How does a small helical protein grip a surface that offers so little grease? The site in question, on a helix-turn-helix domain-containing protein from Clostridium, is mostly charged and polar. Water already suits such side chains, so a binder has to replace that water with well-placed partners while packing against whatever carbon is exposed.

The target sequence is: MFRGECLSYLRKQNNMTQEDLAKKLDLKRATISNMEVDRISPPLKTLEMLAKTFNVSIYYFLDTEDKDKKNKFPFIIPKKFHDKDDCMEYLSNREGLKNLYLEKLTDEELIDFANEIQNYIEILSYKYKKD

The starting binder, a 91-residue miniprotein, is: SNEPKLSPKEVAAQLKKLIRELKAENKMDEMDEKDLLGMAEDLEDEDDEELFIALVVHLFNFAGNDKEKKSEIYDIAKRNSPRAAKILEKQ

Predicted structure:
Amino acid sequence: MFRGECLSYLRKQNNMTQEDLAKKLDLKRATISNMEVDRISPPLKTLEMLAKTFNVSIYYFLDTEDKDKKNKFPFIIPKKFHDKDDCMEYLSNREGLKNLYLEKLTDEELIDFANEIQNYIEILSYKYKKD
Amino acid sequence: SNEPKLSPKEVAAQLKKLIRELKAENKMDEMDEKDLLGMAEDLEDEDDEELFIALVVHLFNFAGNDKEKKSEIYDIAKRNSPRAAKILEKQ
């Protein structure tokens, strides 16, 4: 479910007014404004344009159970990590990793570690999959 | 509503006053104020119900727990758009 406050946050982080964003996407200002207060949800094409504009996954804008339990603007976990800063965001607050000195890992090690965790999660999901 | 509909300039003036009051109370940031003031200015020159609804919903959300401000916003909405009033009633 689309979260308009996620759009507002990204727009502001990019120093754009609603009008600036509307012009960039060739949309009406009212459309942007109404999306940000959850009156309308973007169709998939518009969601893809927003994701491309802000260089994020389309999943950044979607409401999940985890978003409701986390900080106002939760980190969205990508399918595959390519960037050390995303890996650090993913890893640094995890209770089970407190004994690991993440700052001593190379960028390559961080990325490999984060992706191995994601692969293991996928493997576990098949073990508990219900039909 | 039995009350007459406000002129576009009267509507914009009332909405701008509310925007500035909420900003002075630190209930919105400077970017929010700029966006909402721009929307109010556009409403002076064009009859755009979707823009009007967006503006009053934003103001209603920024008012938070201020029941007096919410009532004022609702009254403006009711006088100018039955749809806007219905939307605010569901908030």

The binder's helix 2 lies along the target from R11 to Q18 and reaches R29, while helix 3 covers the stretch from A30 to R39. Each design edits binder residues in the baseline, the best design so far. Every structure and outcome here is a model's prediction, untested at the bench.

Up, down or flat: what does A54G+I87V do to predicted binding? Flat. A54 in helix 3 rests on the target's S33, and I87 in helix 5 on its R39. Glycine only grazes S33 and N34, and the shorter valine hardly reaches R39. Trimming both brings no net gain, so the starting design remains the baseline.

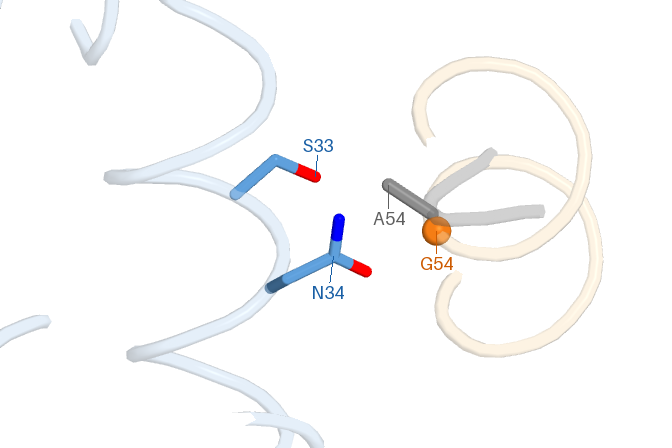
A54G beside the target's S33 and N34, with the old side chain in gray, the new one in orange and target residues in blue. Dashes in these pictures mark polar contacts in a single prediction; the discussion ignores those that don't recur across predictions.

Does A54G+L55A hold the target more tightly? Seemingly yes, according to the model. G54 again brushes S33 and N34, and its helix 3 neighbor, without a steady contact as leucine, just reaches S33 as alanine. Two small residues may let the helix settle closer, though such faint contacts cannot establish that. Both edits join the baseline.

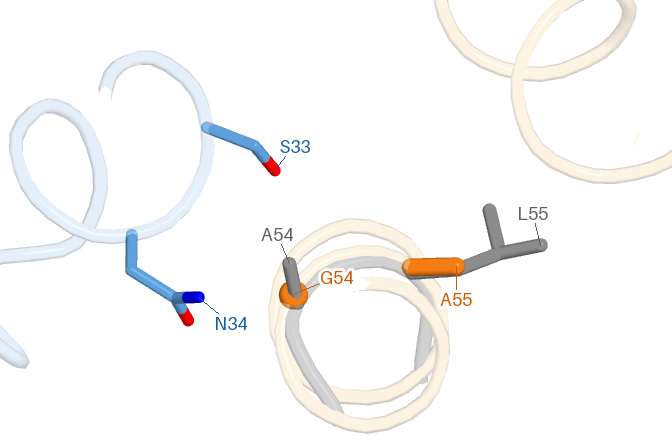
A54G+L55A near the target's S33 and N34.

Is K34R+I53K worse at binding than the baseline? Yes, it is predicted to be far worse. In the baseline, K34 in helix 2 lies against the target's T17, and I53 in helix 3 against its R39. The variant has no reliable pose from which to read contacts. Lysine beside an arginine plausibly swaps packing for repulsion, but K34R could also contribute.

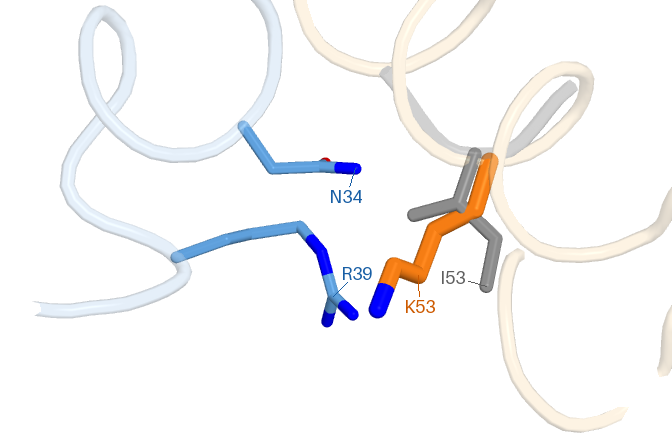
I53K near the target's N34 and R39, with the variant laid onto the earlier pose.

Which way does D35L+L51I move predicted binding? Sharply down. D35 in helix 2 forms a salt bridge with the target's R11, packs against T17 and Q18, and hydrogen bonds to Q18's backbone. L51 in helix 3 touches the target's A30. The model cannot place the variant with confidence. Leucine can make neither of aspartate's polar bonds, which makes it the likelier culprit, although isoleucine's branching may also fit poorly.

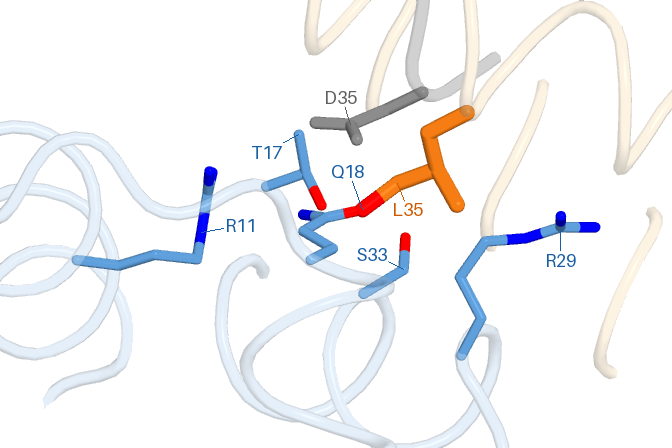
D35L among the target's R11, T17, Q18, R29 and S33.

Does D29S+M31V tighten the grip? Seemingly not; the modelled grip loosens greatly. Serine gives up the salt bridge from the binder's loop residue D29 to the target's K12. In helix 2, the long M31 spans the target's K12, N15, M16 and T17, while valine reaches only N15 and T17. Farther off, the binder's E50 trades its bonds to the target's N34 and R39 for simple packing on R39, and V57 leaves the target's V37. Weakening one end seems to unsettle the other.

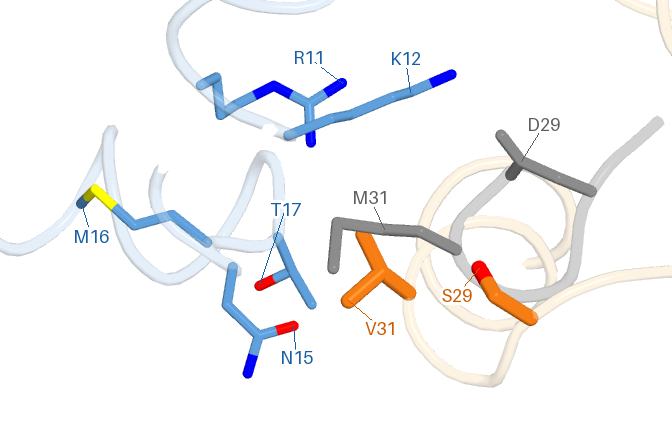
M31V and D29S with the target's R11, K12, N15, M16 and T17.

Does D29E+K34Q bind less well than the baseline? Yes, the prediction is worse. Yet glutamate keeps the salt bridge to the target's K12, and glutamine still lies against T17. The contacts don't explain the loss.

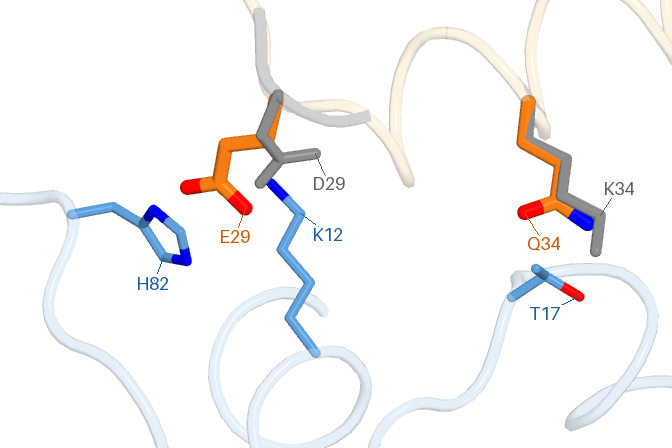
D29E+K34Q with the target's K12, T17 and H82, the old binder laid onto the new pose.

Is predicted binding up, down or flat with D48W+R83K? Flat. The binder's loop residue D48 only skims the target's A30, and tryptophan finds no lasting contact there. In helix 5, lysine leaves a positive charge near the target's R39, just as arginine does. Little changes at the interface, and the baseline stands.

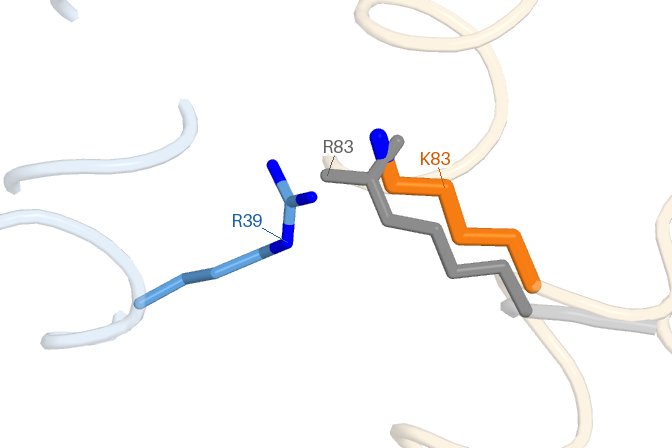
R83K next to the target's R39.

Does M39W+D42E hold on more firmly? Seemingly not; the computed hold is much weaker. In the baseline's helix 2, M39 rests on the target's S33, and D42 pairs with its R29 despite the nearby acid E19. No trustworthy pose emerges for the variant. A rigid indole may crowd the interface, or the longer acid may sit badly between those opposite charges.

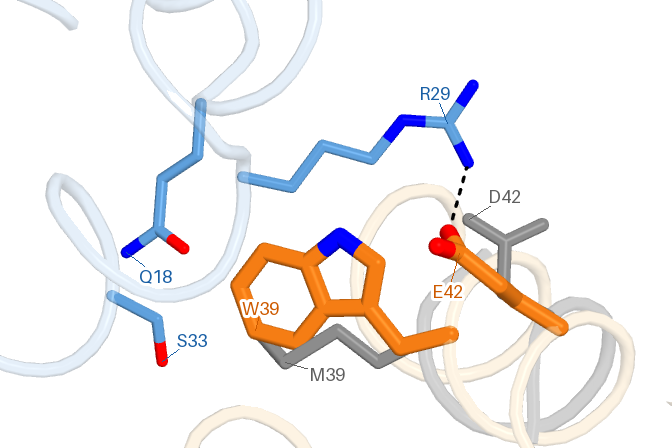
M39W+D42E facing the target's Q18, R29 and S33.

Is M39Q+E50Q a poorer binder than the baseline? Yes, in the model. The binder's Q39 exchanges packing on the target's S33 for a hydrogen bond to Q18 and packing on R29. In helix 3, Q50 keeps the backbone hydrogen bond to the target's N34, but the salt bridge to R39 becomes a hydrogen bond. A neutral amide is probably a weaker partner for that arginine.

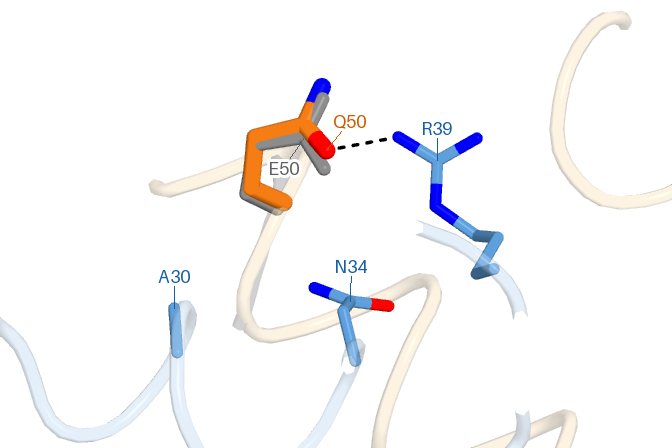
E50Q with the target's A30, N34 and R39.

Where does E50Q+I87V take predicted binding? Far down. This time Q50 loses the bond to the target's N34 and scarcely meets R39, while V87 loses steady contact altogether. R39 is thus deprived of both a countercharge and a packing partner. I87V appeared earlier in a flat design, which casts suspicion on E50Q or the combination.

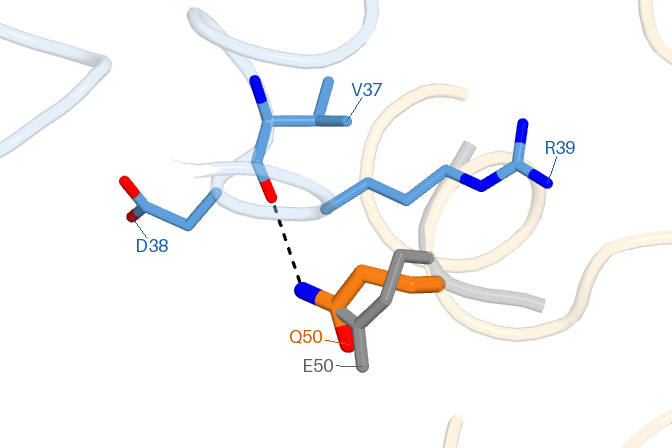
E50Q near the target's V37, D38 and R39, the old binder laid onto the new pose.

Does E50Q+I53V grip more tightly? Seemingly not; the predicted grip is far looser. The pose shifts, V53 no longer reaches the target's R39, and Q50 moves against V37, D38 and R39, hydrogen bonding to V37's backbone. The binder's E46 and D48 take over the pairing with R39, while its D29, M39 and L51 lose the target's K12, S33 and A30, respectively. The arginine appears to recruit other acids at the expense of the wider fit.

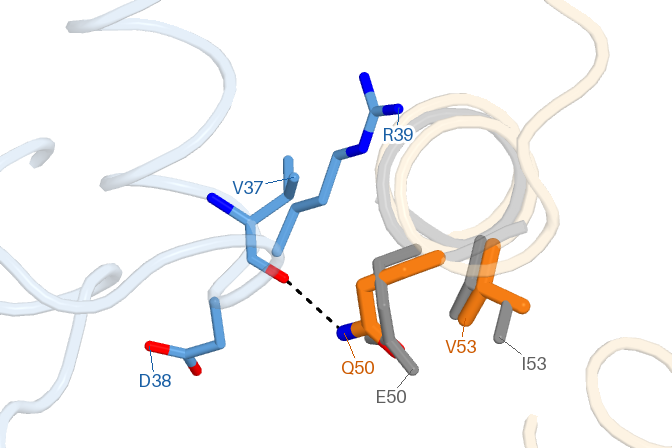
E50Q+I53V with the target's V37, D38 and R39, the old binder laid onto the new pose.

Is R20N+M28F worse at binding than the baseline? No, it's predicted to be better. Neither position 20 in helix 1 nor position 28 in a loop touches the target steadily, before or after, and the binder's M39 even loses its packing on the target's S33. The contacts offer no explanation, though an effect on the binder's own fold is possible. Both edits are carried forward.

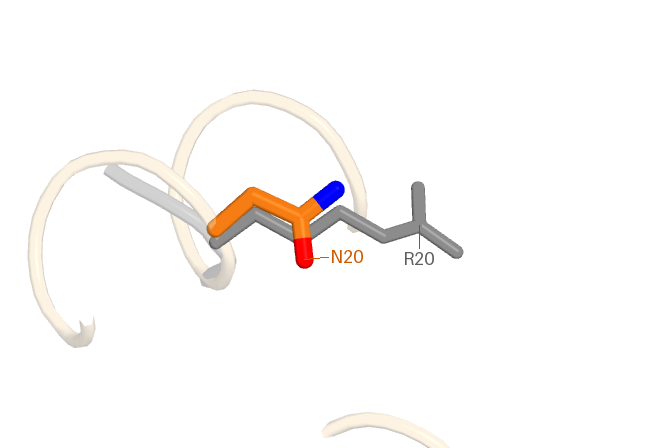
R20N, with no target residue close enough to be drawn.

Up, down or flat for V57T+Q91R? Flat, the model says. Threonine is shaped much like valine and keeps helix 3's packing against the target's V37. At the binder's C-terminus, where glutamine has no steady contact, arginine hydrogen bonds to V37's backbone. The extra bond brings no net benefit, and neither edit is kept.

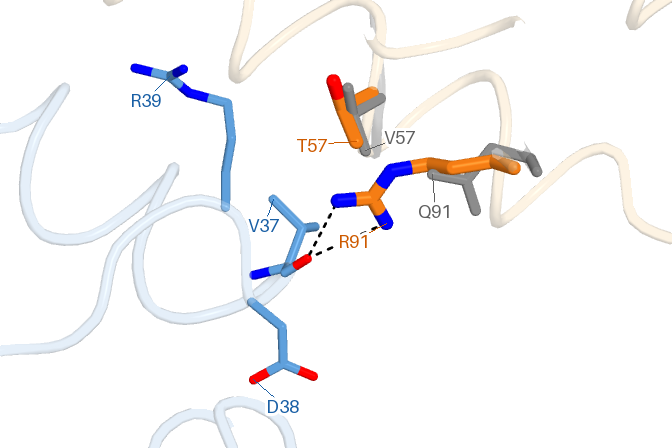
V57T+Q91R beside the target's V37, D38 and R39.

Does E46G+Q91R strengthen the hold? Seemingly not; the modelled hold stays similar. The binder's loop position 46 has no steady contact as either glutamate or glycine, and R91 again bonds to the backbone of the target's V37. A bond from a chain end may earn little because it costs flexibility and displaces water.

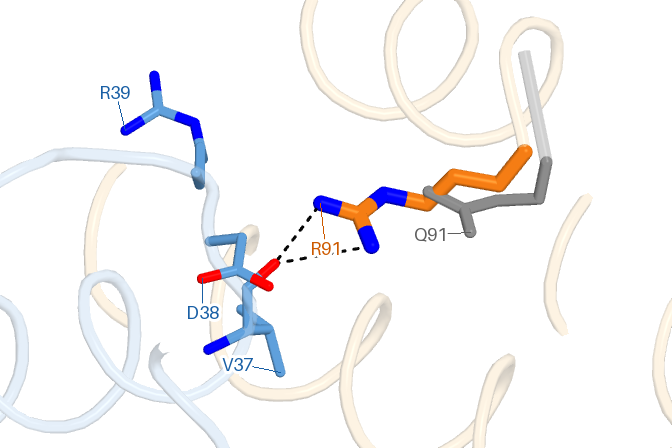
Q91R beside the target's V37, D38 and R39.

Does R83E+Q91R bind worse than the baseline? No, their predictions are comparable. E83 turns a like-charge encounter with the target's R39 into a salt bridge, and R91 repeats its bond to V37. The binder's H58 also gains a hydrogen bond to the target's Q18, and D42 is no longer close to the target's E19. It all looks favorable, but R39 already has E50, and a second acid may add little. The baseline stays.

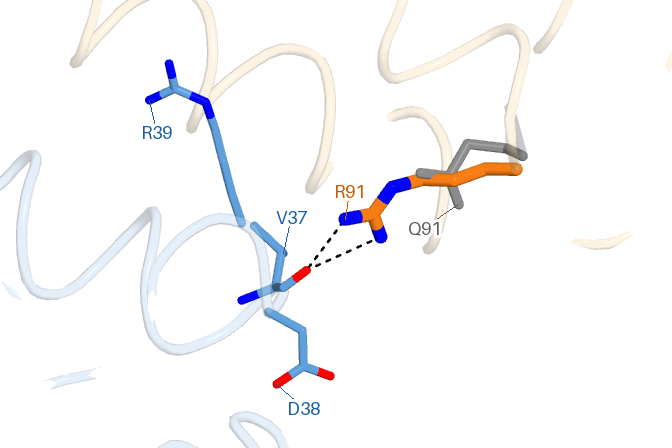
Q91R with the target's V37, D38 and R39.

Does M39E+I87D send predicted binding up, down or nowhere? Steeply down. The binder's M39 only brushes the target's Q18, R29 and S33, whereas glutamate hydrogen bonds to S33. D87 replaces packing on the target's R39 with a salt bridge. Meanwhile, the binder's E50 and G54 lose their backbone hydrogen bonds to the target's N34, and L51 leaves its R29. The new charges may be costly to pull out of water, and they seem to disturb the seating of helix 3.

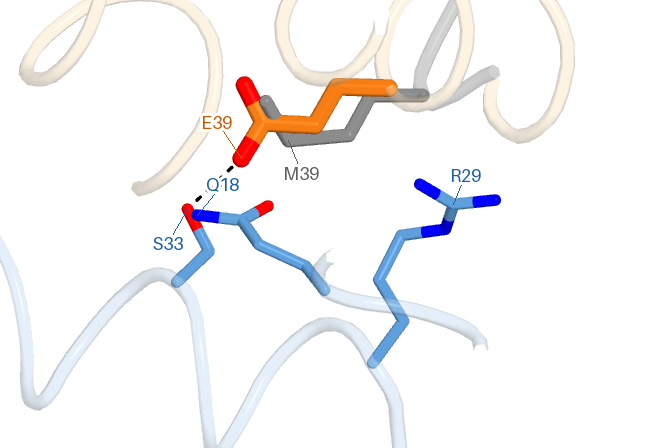
M39E facing the target's Q18, R29 and S33.

The best design overall carries R20N+M28F+A54G+L55A. It is predicted to bind better than the start, with a confidently modelled interface.

Its sequence is: SNEPKLSPKEVAAQLKKLINELKAENKFDEMDEKDLLGMAEDLEDEDDEELFIGAVVHLFNFAGNDKEKKSEIYDIAKRNSPRAAKILEKQ

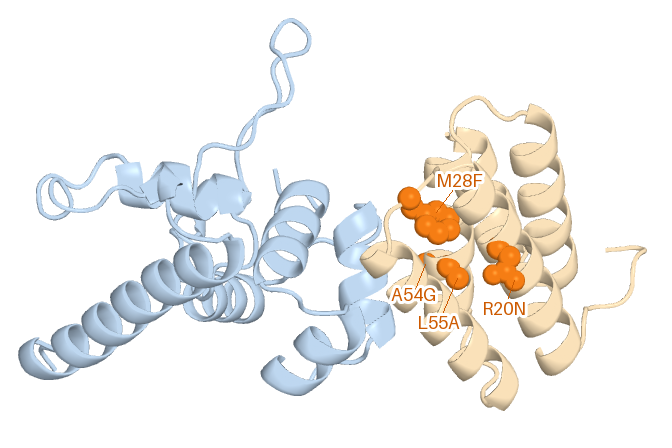
The final complex, with the target in pale blue, the binder in pale orange and the side chains that differ from the start as orange spheres.

So what does this target want? The predictions favor acids facing its positive charges: the binder's D29 and D32 for K12, D35 for R11, D42 for R29, and E50 for R39. Between them, they favor a long, flexible M31 across the target's K12 to T17, with K34 also on T17. The binder's L51 packs against R29 and A30, I53 and I87 against R39, and V57 against V37, where threonine also seems tolerated. H58 supplies hydrogen bonds to the target's S33. Small residues are favored at binder positions 54 and 55, where G54 ends up bonding through its backbone to the target's N34. Away from the interface, N20 and F28 are favored as a pair.

Because edits come in pairs, the warnings are inferences. The predictions argue against removing the charge from D29, D35 or E50, shortening M31, putting charges in place of I53 or I87, and replacing the binder's M39 with something bulky or polar. Extra polar bonds at the edge bring no clear gain, and the modelled binder does best when its existing charge pairs and the packing around them stay intact.